User: The target is a bacterial TIGR04076 family protein: MHSLETLVEHAVQVEGVRKSDVRSGDWVLVDTRNSLYSIYVLGGGLYSVSGGWFDRKGLAPATLTINGCTWGGRAIKADMVAAPGLCLEFGNDIVTTRIQRIRLIRGRAGGRKPH
The starting binder is a nanobody: QVQLVESGGGLVQPGGSLRLSCVASGFPDNADIIPGMGWFRQAPGKEREGLSRISLDPSGATSYSDSVKGRFTISRDNAKNTVYLQMNSLKPEDTAVYYCARLPSSSLRVSPFDYWGQGTQVTVSS
What is the site like?

Expert: It spans the target's helix residues W53, R56 and K57, nearby strands, and loops including W71 to R74 and G91 to T97. Numbering is sequential along each chain, not by an antibody scheme. All structures and binding changes here are computed, and none is confirmed by measurement.

User: Tell me whether R109G in CDR3 affects binding.

Expert: It seems to: predicted binding weakens. Neither the starting design nor this mutant can be placed reliably on the target, so contacts cannot explain the loss. R109 stays.

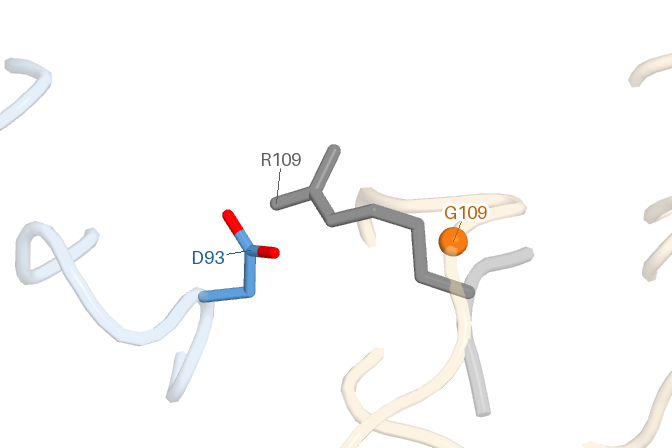
R109G near target D93, with the old side chain gray, the new one orange and target residues blue. Dashes in these pictures mark polar contacts in a single prediction; the text goes by what most predictions agree on, which may be fewer bonds.

User: Say we put A61V into CDR2. Gain, loss, or no real change?

Expert: No real change is predicted. The binder's placement remains uncertain with the larger side chain, and the starting design remains the best design so far.

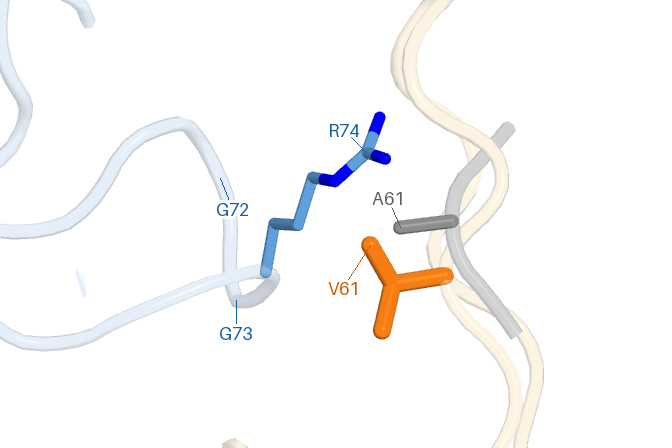
A61V near target G72, G73 and R74.

User: What's the binding outcome of A31L in CDR1 with D57H in CDR2?

Expert: A predicted improvement, and both are kept. The binder now has a defined position. Its H57 hydrogen-bonds to the backbone of target W71 and rests against target G72, while its L31 only grazes target N34 and T97. Histidine looks more involved, but neither substitution can be credited alone.

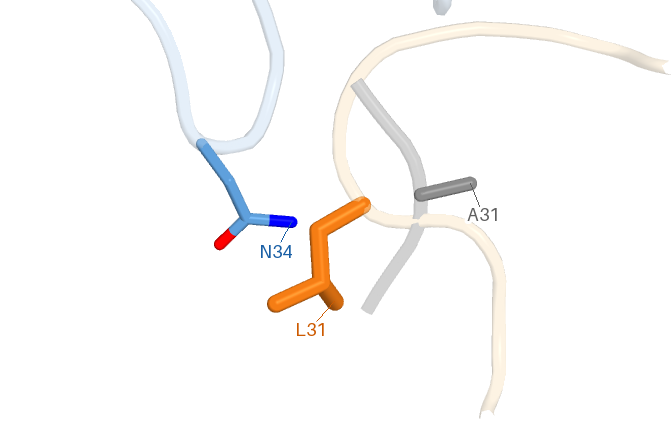
A31L near target N34.

User: Does G60L in CDR2 affect binding?

Expert: It seems to: predicted binding weakens sharply, so G60 stays. The glycine has no lasting target contact, yet the mutant loses its defined position. The loop may need glycine's backbone freedom or small size.

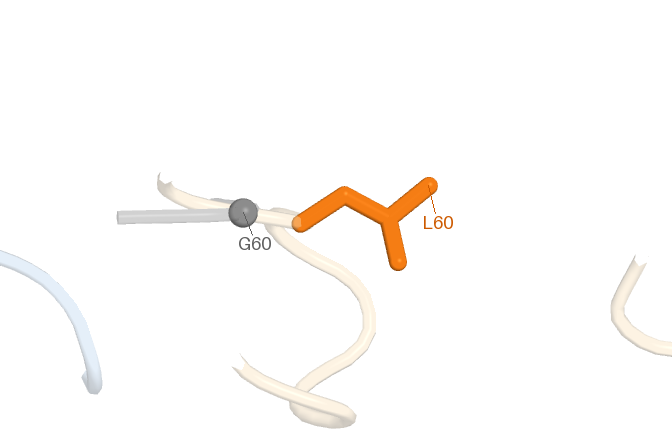
G60L, with no target residue close enough to show.

User: Say we make D32L in CDR1. Gain, loss, or neither?

Expert: A large predicted loss, so D32 stays. The aspartate hydrogen-bonds to target S35 and, through its backbone, to target Y37. It also lies against target W53 and forms a salt bridge with target R56. The mutant has no reliable placement, plausibly because leucine's side chain cannot serve these polar partners.

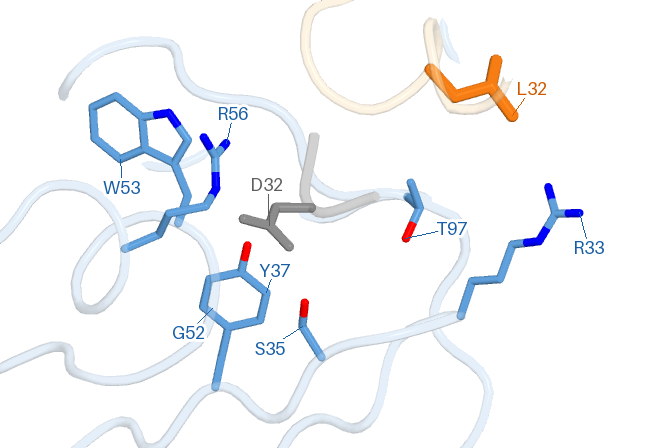
D32L among target S35, Y37, W53, R56 and T97.

User: What's the outcome of L31D in CDR1?

Expert: A predicted improvement, which is carried forward. Where leucine hardly met the target, aspartate sits against target W53 and forms a salt bridge with target K57, suggesting that negative charge suits this basic helix. Nearby, binder N30 gains a backbone hydrogen bond to target R56, and binder D32 gains a bond to the backbone of target N34. D32 gives up its salt bridge, and binder I33 loses contact with target V95.

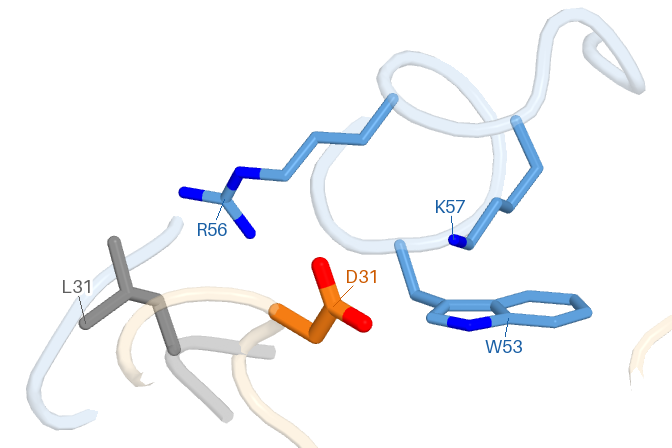
L31D beside target W53, R56 and K57.

User: Tell me whether S105N in CDR3 affects binding.

Expert: It seems to: predicted binding improves, and N105 is kept. Both side chains lie against target D93, but binder S107 now hydrogen-bonds to that aspartate. The benefit may therefore come indirectly, from how the loop settles.

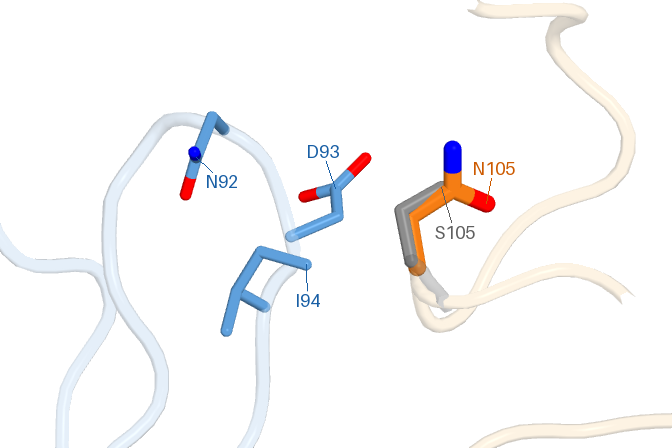
S105N beside target N92, D93 and I94.

User: Say we combine H57D in CDR2 with F113D in CDR3. Gain, loss, or no real change?

Expert: A large predicted loss, and neither is kept. Binder H57 held the target's W71 backbone, and binder F113 nestled against target W53, K57 and L59. The mutant cannot be placed reliably. Putting a charge on that largely nonpolar patch is probably costly, though the two effects cannot be separated.

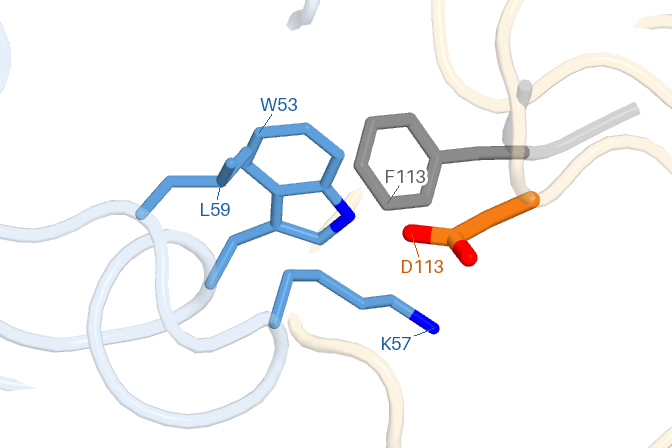
F113D beside target W53, K57 and L59.

User: What's the binding outcome of H57Y?

Expert: A large predicted reduction, so H57 stays. With tyrosine, the binder has no dependable position. Its longer ring may be unable to reproduce histidine's fit and backbone hydrogen bond at target W71 and G72.

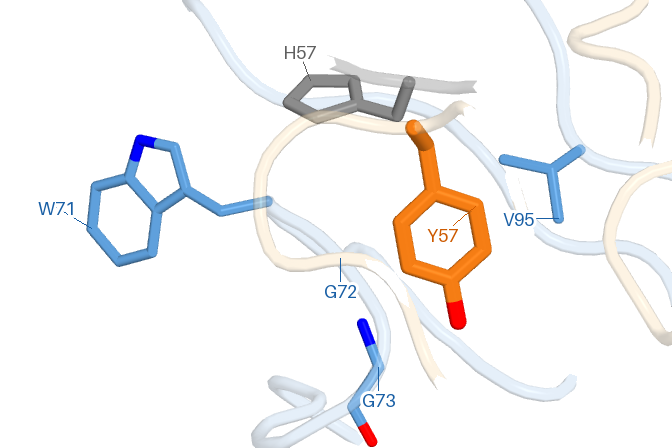
H57Y near target W71, G72, G73 and V95.

User: Does D32S affect binding?

Expert: It seems to: predicted binding weakens greatly, and D32 stays. In the best design so far, this aspartate hydrogen-bonds to target T32, S35, Y37 and T97, whereas the mutant's placement is uncertain. Since both serine and leucine fare badly, this pocket probably needs the reach and charge of a carboxylate, beyond mere polarity.

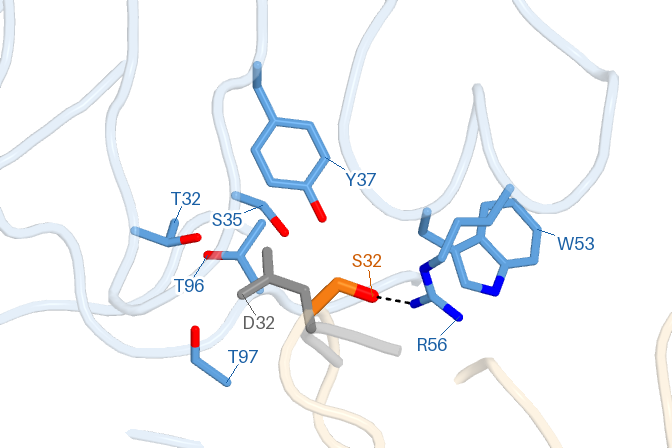
D32S among target T32, S35, Y37 and T97.

User: Say we engineer N105R into CDR3. Gain, loss, or neither?

Expert: A predicted gain, and R105 is kept. Like asparagine, arginine rests against target D93, and it adds a hydrogen bond to the backbone of target N92. Its length and positive charge plausibly suit this acidic spot. Binder A61 also comes into contact with target G73.

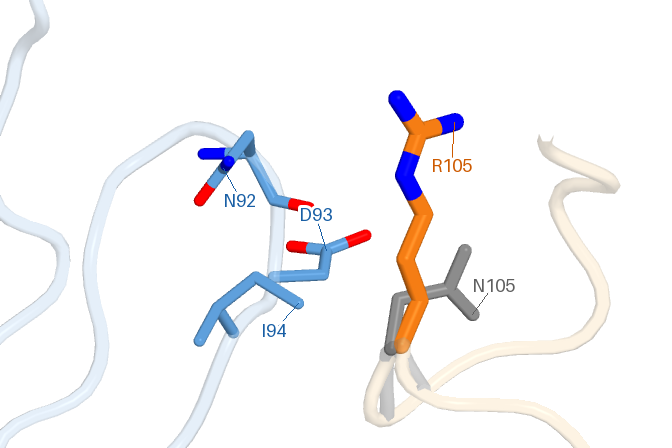
N105R beside target N92, D93 and I94.

User: What's the outcome of I34W in CDR1?

Expert: A predicted reduction, so I34 stays. Isoleucine fits against target C87, V95, T96 and T97. Tryptophan preserves the backbone hydrogen bond with V95 but, of those four, packs only against T97. Binder I33 picks up contact with V95, yet the ring seems too bulky for the space.

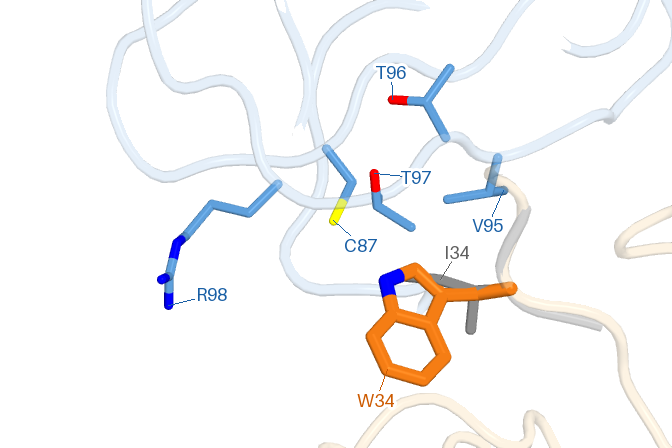
I34W near target C87, V95, T96 and T97.

User: Tell me whether H57Y together with S106N in CDR3 affects binding.

Expert: It seems to: predicted binding weakens sharply, and both are dropped. Tyrosine touches target W71, G72 and C87 and hydrogen-bonds to target R98, but lacks histidine's backbone bond. Binder N106 keeps the backbone pairing with target D93 while losing serine's additional hydrogen bond and packing. The binder's D31 salt bridge and S107 hydrogen bond also disappear. H57Y already fared badly alone, so the share due to S106N is unclear.

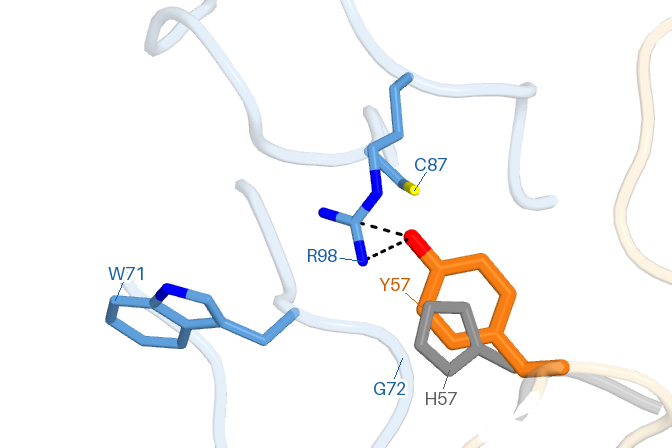
H57Y near target W71, G72, C87 and R98.

User: Say we pair L56D with G60L in CDR2. Gain, loss, or no real change?

Expert: A large predicted loss, so neither is kept. Neither original residue touches the target consistently, and the mutant has no reliable placement, so contacts offer no explanation. G60L alone might account for it.

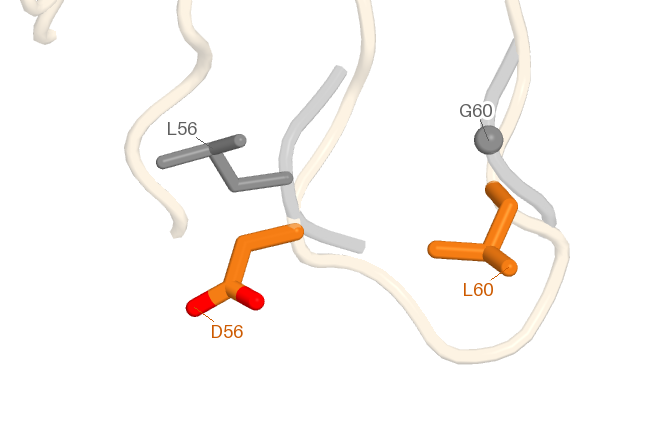
L56D and G60L, with no target residue close enough to show.

User: What's the outcome of G60L alone on the best design so far?

Expert: Again a large predicted reduction, and G60 stays. Neither residue engages the target, but binder A61 slips off target G73 and binder S106 loses its packing against target D93. This suggests an indirect effect through loop shape.

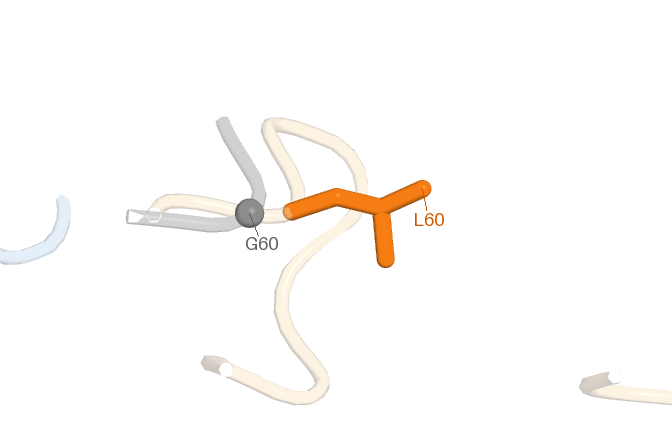
G60L, with no target residue within drawing range.

User: Does R109G affect binding in this background?

Expert: It seems to: predicted binding weakens, so R109 stays. The arginine forms a salt bridge with target D93, which glycine cannot replace. Binder H57 also loses its bond to target W71, and binder S106 its packing against D93, so the salt bridge may help seat the whole binder.

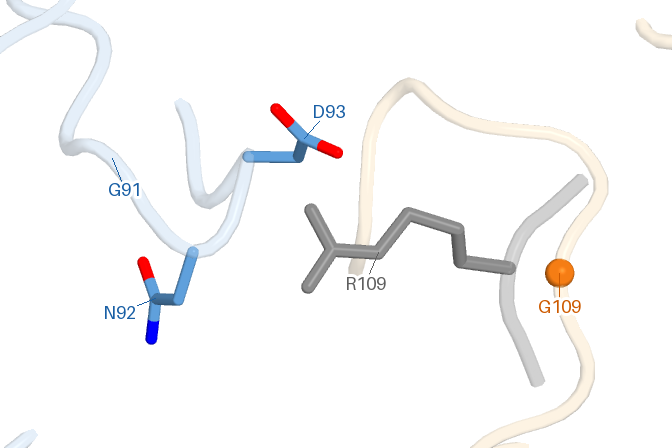
R109G near target G91, N92 and D93.

User: Say we introduce T62D in CDR2 and P104K in CDR3. Gain, loss, or neither?

Expert: A large predicted loss, and both are dropped. Binder T62 only brushes target R74, and binder P104 only brushes target D93 and I94, yet the mutant has no settled position. Losing proline's rigidity could disturb CDR3, but neither substitution is tested alone.

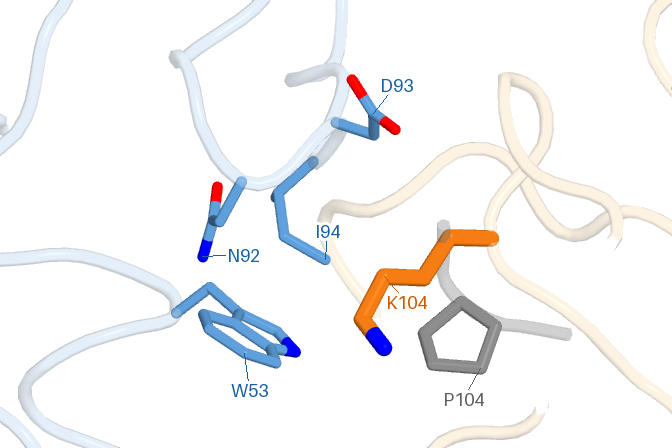
P104K near target W53, N92, D93 and I94.

User: Which design is best overall?

Expert: The one carrying A31D, D57H and S105R relative to the start. It has a confidently modelled interface and is predicted to bind far better: QVQLVESGGGLVQPGGSLRLSCVASGFPDNDDIIPGMGWFRQAPGKEREGLSRISLHPSGATSYSDSVKGRFTISRDNAKNTVYLQMNSLKPEDTAVYYCARLPRSSLRVSPFDYWGQGTQVTVSS

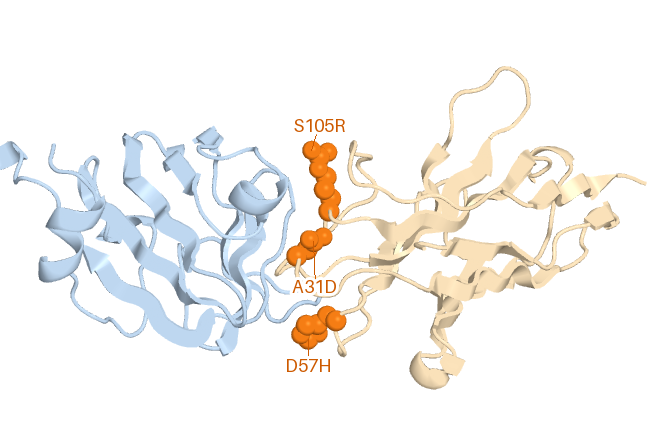
The final complex, with the target pale blue, the binder pale orange and side chains that differ from the start as orange spheres.

User: What does this target want from a binder?

Expert: In CDR1, the predictions favor aspartate at 31 facing target K57, and aspartate at 32 in the polar pocket formed by target T32, S35, Y37 and T97. Beside them, binder I33 covers target W53 and I94, and a moderately sized hydrophobic residue, isoleucine, suits position 34 against target V95.

In CDR2, they favor histidine at 57 for the target's W71 backbone, and glycine at 60. In CDR3, they favor surrounding target D93 with arginines at 105 and 109 and hydrogen-bonding serines at 106 and 107, while the binder's aromatic F113 covers target W53, K57 and L59.

They argue against leucine or serine at binder position 32, larger rings at 34 or 57, and removing the arginine at 109. They also disfavor leucine at 60, which shows that a residue can matter without touching the target.